# Nanobody design against a PH domain-containing protein

The target is a PH domain-containing protein from Enterococcaceae.

Target sequence: MNEMYGLVEVENGTELAFYFVSITINEKAVVLSDRTNGKKPLNLHIPLGEIEKFKTQTIFGTEEISFYFDNHQYKFIEYGNQTIKRFGKLLDEVLSLVVC

Starting nanobody: QVQLQESGGGLVQAGGSLRLSCAASERTFSDLLMGWFRQGPGKEREFAAAILPNGINTYYADSVKGRFTISRDNDKNTVYLQMNSLKPDDTAVYYCAAADLRGGVTFSASDSKYYWGQGTQVTVSS

Folding the sequences together gives this model.
Amino acid sequence: MNEMYGLVEVENGTELAFYFVSITINEKAVVLSDRTNGKKPLNLHIPLGEIEKFKTQTIFGTEEISFYFDNHQYKFIEYGNQTIKRFGKLLDEVLSLVVC
Amino acid sequence: QVQLQESGGGLVQAGGSLRLSCAASERTFSDLLMGWFRQGPGKEREFAAAILPNGINTYYADSVKGRFTISRDNDKNTVYLQMNSLKPDDTAVYYCAAADLRGGVTFSASDSKYYWGQGTQVTVSS
């Protein structure tokens, strides 16, 4: 299990907020942990089976991934450390297994 | 510490265009979310547009979407707001804003993480 971190944009239809998080992915869930030292915390356990509309996109060499969970869109944006590209590949792999 | 200076405001007829500029004095400009807020007469300061450090991801308030375009030039430490199809309701003081996204931020003018410019007046006459 590899810890990754980055910027996540969260949208609920009317508001956008940006959180800085550590990202952990395992065989059951994506786990987001606060990396703002409490300034704007986001701590979530996102079961893989509840992830909808997973999508990856590369724009001008910048990796971006998105999905929906609990009626909120989560968009992960590369912040210069290439961890979002790795996260996207790992998530794609584990989501393929959940279908079974 | 970030110091921001807006320019390009002025008087323009409805339907016209203006381009606002905001110069930053800080070499860390390329690490910042940059944006524009505005405050109309008797109103609260409200979000208008933002652009991420990557220069690619942009965000707009619904009231300006399709008419305003935000861009940045990291070599010049400058963010721009191209305002087209201006309406009298666009009359406001426009404030340049900056934030470090690693601390988390929203598009609320009350978010304490923003650094602010002094503002530039835009007046749209009919």

All structures and binding effects here are computed and await experimental testing.

## The surface around target F18

The first mutant carries L33->G, L52->G and F107->Y (numbered sequentially along the chain). Binder L33 grazes target F18, L52 rests on target F18 and I77, and F107 covers target L16 and F18. The combination is predicted to be a major setback. No reliable bound arrangement emerges, perhaps because the glycines remove hydrophobic cover while tyrosine adds a hydroxyl near a nonpolar patch.

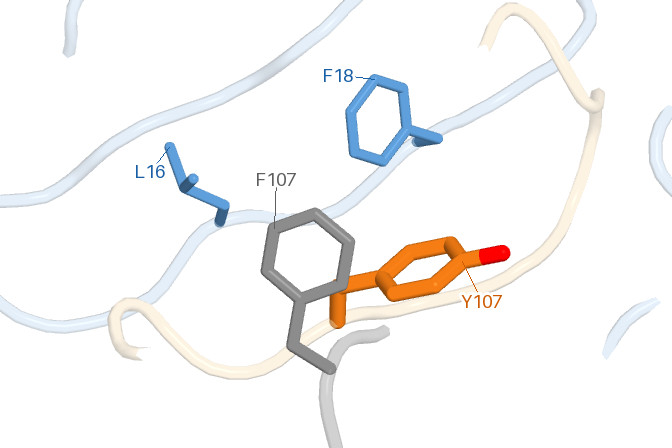
F107->Y beside target L16 and F18, with the old side chain gray, the new one orange and target residues blue. Each close-up shows one of several predicted models, with close polar atoms joined by dashes; the discussion ignores those that don't recur across predictions.

The next mutant combines L52->I, I56->R and G103->S. Binder L52 contacts target F18 and I77, I56 meets target F60, and G103 skims target T36, K39 and K40. All told, it is predicted to bind far more weakly than the baseline, still the starting design. Its placement is uncertain, so contacts cannot explain the loss.

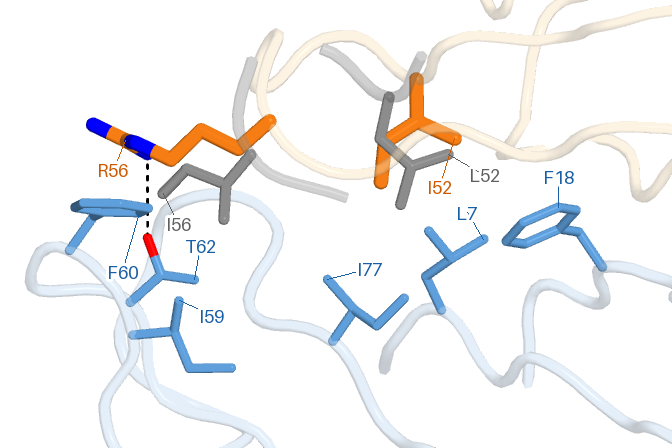
L52->I and I56->R with target F18, F60, T62 and I77.

Another mutant makes I56->V, F107->L and K113->R, at positions touching target F60, target L16 and F18, and, faintly, target K39, respectively. After these replacements the binder is predicted to bind more tightly, and it becomes the baseline. V56 keeps its contact, while R113 has no lasting partner. L107 retains its packing and adds a backbone hydrogen bond with target L16. Binder L33 settles against target F18, though R102 loses its packing against target Y79. The smaller leucine may let CDR3 approach the target strand, but its contribution is not isolated.

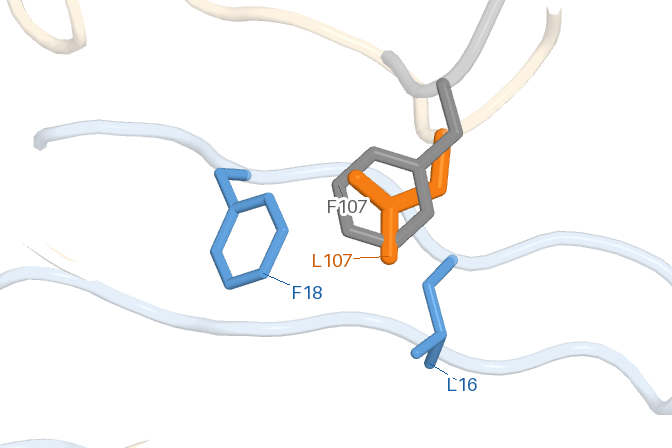
F107->L with target L16 and F18.

## The rim and the target's T36–K40 loop

N54->S and G103->P alter residues that only brush the target, the first at I77 and E78, the second at T36 and G38. The predicted result for binding is a loss. Neither new residue holds a contact, and binder N57 loses its hydrogen bond to target E64. Altered loop shapes could be responsible, since asparagine and glycine both accommodate unusual backbone turns.

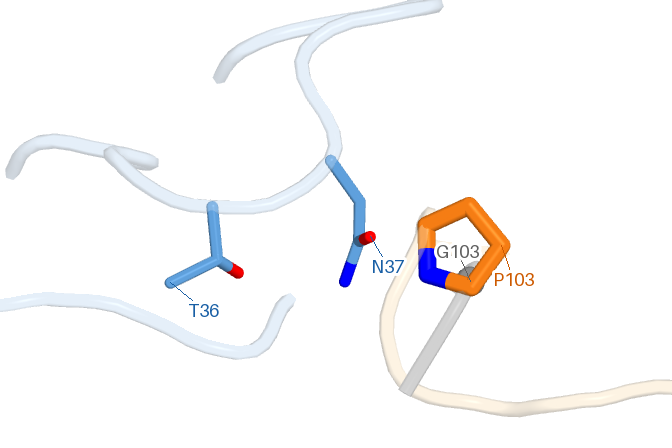
G103->P near target T36 and N37.

Y59->L, R102->L and G103->I come together. Binder Y59 hydrogen-bonds to target E9 and lies against E9, L16 and F18; R102 grazes target F20 and T36, and G103 target T36 and G38. With these replacements, binding is expected to be much poorer. No dependable complex is modelled. Leucine cannot supply tyrosine's hydrogen bond, which may contribute alongside the CDR3 changes.

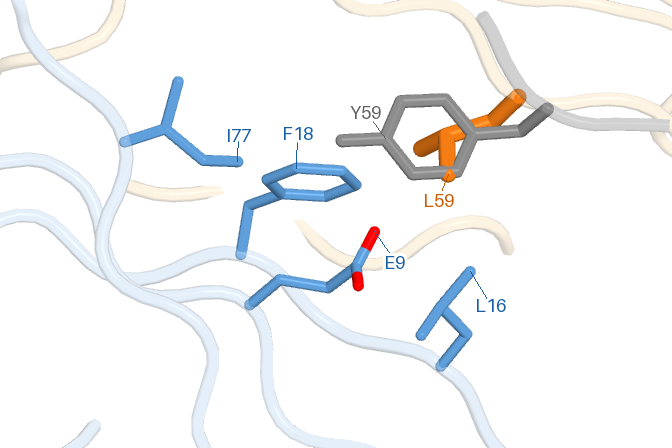
Y59->L with target E9, L16, F18 and I77.

R113->E and Y114->F change binder residues with no persistent target contact. The pair is a predicted improvement and joins the baseline. E113 lightly touches target K39, and F114 stays clear. Elsewhere, binder V105 gains packing against target F18, and T106 a hydrogen bond to target K40. Attraction to the lysines or a better-seated CDR3 might explain the gain.

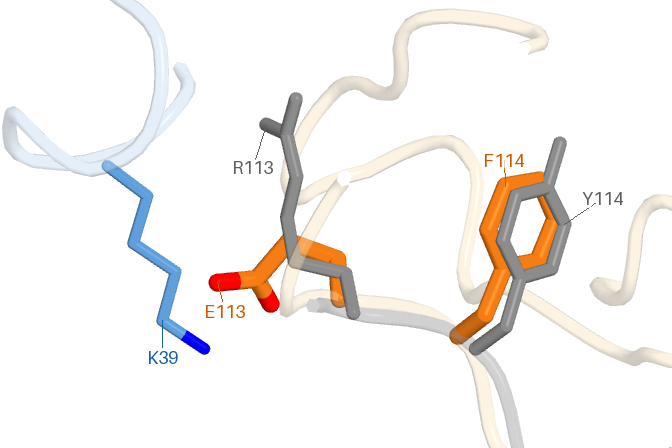
R113->E and Y114->F with target K39.

## CDR3 along the target strand

The next mutant carries R102->I, G104->Y and V105->M. Binder R102 lies against target F20 and Y79, G104 skims target F18, T36 and K40, and V105 holds target F18 through packing and a backbone hydrogen bond. Overall, this mutant is expected to bind more weakly. M105 preserves valine's contacts and Y104 reaches target A17, Y19 and K40, but I102 only grazes target F20 and T36. Binder T106 loses its hold on target E15 and K40, as does L33 on target F18. The added bulk apparently fails to repay these losses.

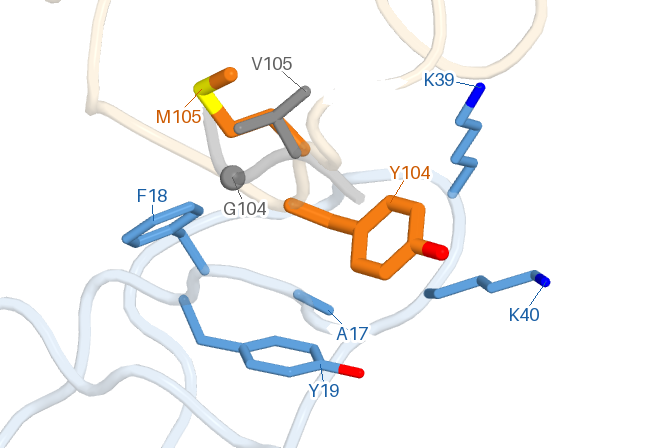
G104->Y and V105->M with target A17, F18, Y19 and K40.

R102->Y and G104->S revisit those sites, together with L107->E, where leucine covers target L16 and F18 and bonds to the L16 backbone. Afterward, the binder is predicted to bind far more loosely. It cannot be placed with confidence. Burying a carboxylate against hydrophobic side chains is a plausible cost, though the other replacements may also matter.

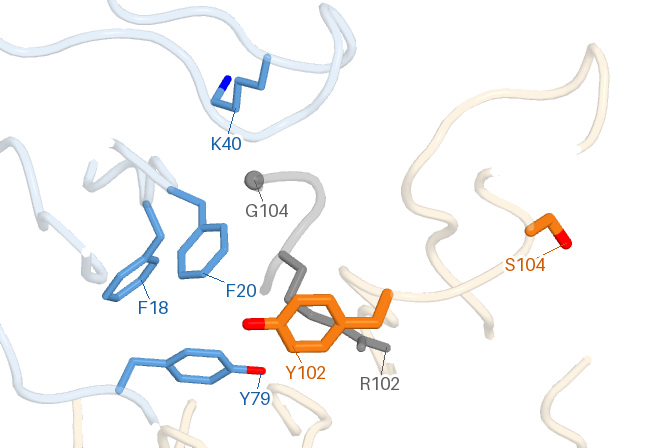
R102->Y and G104->S, overlaid on the baseline's pose, with target F18, F20, K40 and Y79.

V56->L and V105->Y enlarge the valines that sit against target F60 and F18, respectively. The binding prediction is a large loss. L56 still meets target F60, while Y105 keeps the backbone bond to target F18 but loses the packing. Tyrosine may be too bulky to fit where valine does.

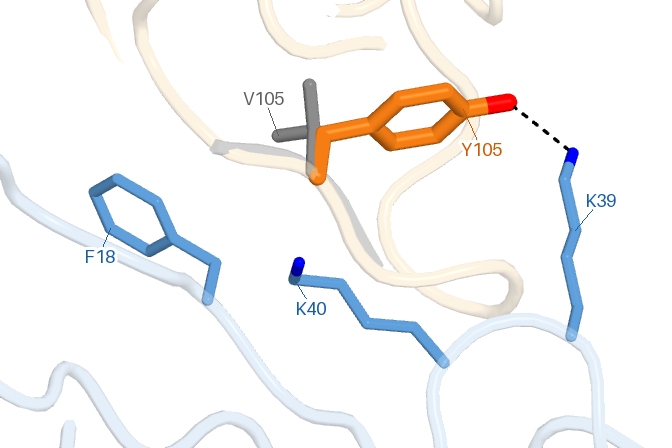
V105->Y with target F18, K39 and K40.

L101->M replaces a leucine resting on target L7 and F18, while G104->M replaces the glycine skimming target F18, T36 and K40. If both are made, binding is expected to be far poorer. M101 keeps leucine's partners, and M104 merely brushes target K40. Hydrogen bonds disappear between binder T106 and target K40 and between binder L107 and target L16, suggesting that CDR3 shifts.

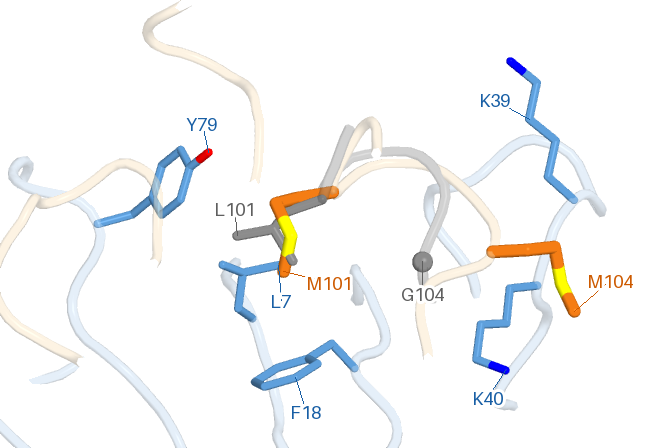
L101->M and G104->M with target L7, F18, K40 and Y79.

N54->T changes a residue grazing target T62 and I77, and L107->F restores the original ring against target L16 and F18. Together they are predicted to be a severe setback. T54 has no stable contact, F107 keeps leucine's packing and backbone bond, and binder L33 loses its packing on target F18. The ring may disturb neighboring side chains, but these contacts hardly explain so large a drop.

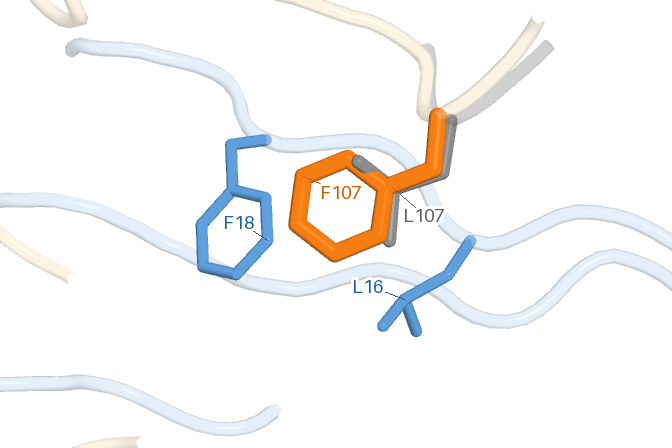
L107->F with target L16 and F18.

## The CDR2 and CDR3 flanks

L52->I, V56->R and G103->R alter the binder's contacts with target F18 and I77, with target F60, and, marginally, with target T36, K39 and K40. On balance, this mutant is predicted to bind about as well as the baseline, which stays unchanged. I52 keeps leucine's partners. R56 lies against target F60 and hydrogen-bonds to its backbone and to target T62, while R103 presses against the like-charged target K39. Repulsion may offset the new bonds. L52->I and R56 thus appear tolerable here, despite their earlier showing alongside G103->S.

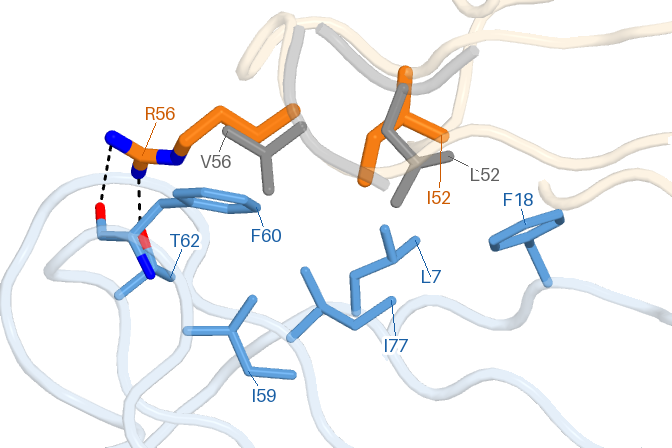
L52->I and V56->R with target F18, F60, T62 and I77.

V56->I, R102->G and L107->F affect residues lying against target F60, target F20 and Y79, and target L16 and F18, respectively. After these replacements, the binder is expected to bind much more loosely. I56 retains its contact, but G102 only skims target F20, R35 and T36. F107 keeps target F18 while losing its packing and backbone bond with L16, and binder L33 slips off target F18. Reduced contact at both ends of this CDR3 stretch probably contributes.

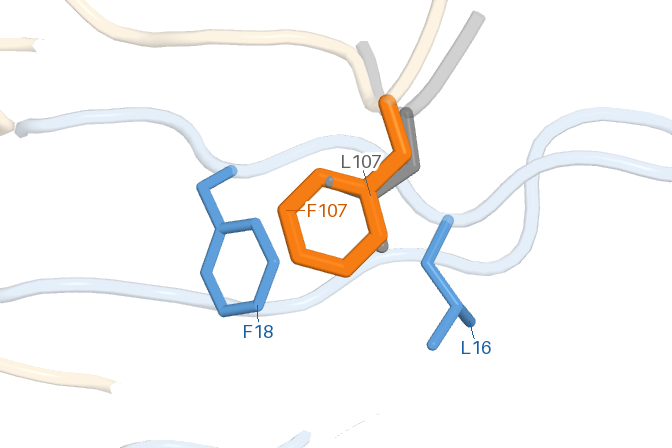
L107->F beside target L16 and F18.

Y59->G is paired with T106->R. Binder Y59 bonds to target E9 and covers E9, L16 and F18, while T106 rests on target E15 and A17 and bonds to K40. The computed effect on binding is a large loss. G59 merely grazes target L16, and R106 lies against target A17 and K40 without the hydrogen bond. Binder D111 gains a salt bridge to target K40, but R102 loses its packing on target F20. The new ion pair seemingly cannot compensate for the missing ring and bonds.

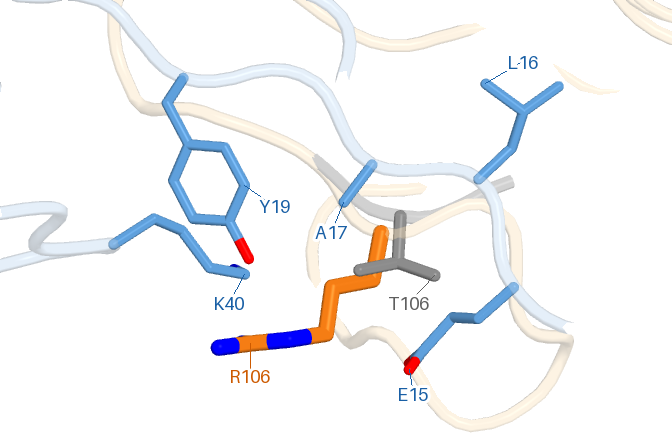
T106->R with target E15, A17 and K40.

Another mutant combines L101->P, S108->I and E113->R. Binder L101 contacts target L7 and F18, while S108 and E113 brush target E15 and K39, respectively. With these replacements, binding is predicted to be better, and all three enter the baseline. P101 keeps only target L7, which binder L52 now also reaches, and I108 remains marginal. R113 hydrogen-bonds to the target K39 backbone and lies against K40 despite their like charges. Proline may steady CDR3, and arginine's reach may help. Since opposite charge swaps at binder position 113 both accompany gains, charge alone seems a poor explanation.

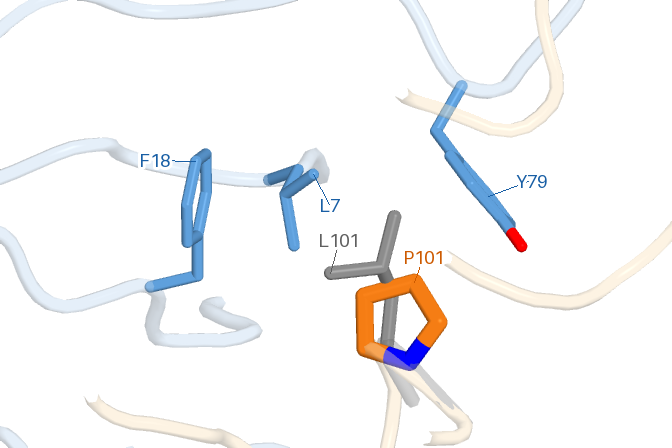
L101->P with target L7, F18 and Y79.

L33->D, G104->H and T106->E come next. Binder L33 rests on target F18, G104 skims target F18, T36 and K40, and T106 engages target E15, A17 and K40. The set is expected to be a major setback. No trustworthy pose results, possibly because aspartate suits an aromatic surface poorly or histidine crowds the loop.

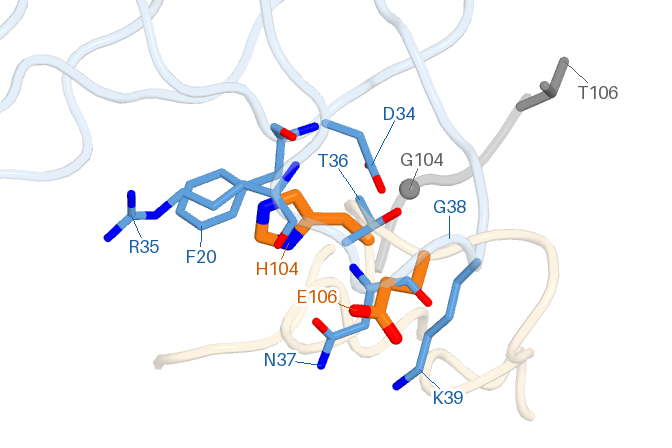
G104->H and T106->E with target F20 and residues D34 through K39.

## The whole interface

The best design carries I56->V, L101->P, F107->L, S108->I, K113->R and Y114->F. It is predicted to bind far better than the start, with moderate confidence in the modelled interface.

Final sequence: QVQLQESGGGLVQAGGSLRLSCAASERTFSDLLMGWFRQGPGKEREFAAAILPNGVNTYYADSVKGRFTISRDNDKNTVYLQMNSLKPDDTAVYYCAAADPRGGVTLIASDSRFYWGQGTQVTVSS

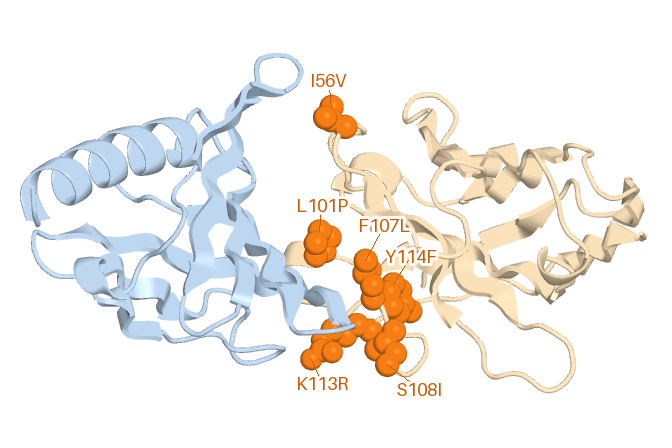
The final complex, with the target pale blue, the binder pale orange and side chains that differ from the start as orange spheres.

The predictions favor hydrophobic cover over target L7, L16 and F18, supplied by binder L33, L52, Y59, P101, V105 and L107. Modest aliphatic side chains suit binder positions 105 and 107, whose backbones pair with the target strand. Around this core, the binder's V56 meets target F60, and its long R102 lies against target F20 and Y79. Polar groups on binder N57, Y59, T106 and R113 bond to target E64, E9, K40 and the K39 backbone, respectively.

Every mutant combines replacements, so rules for single positions remain inferences. Within that limit, the predictions favor keeping the binder's G104, Y59 and R102, and avoiding aromatic rings at 105 and 107, acids at 33 and 107, and glycine in place of the leucines over target F18.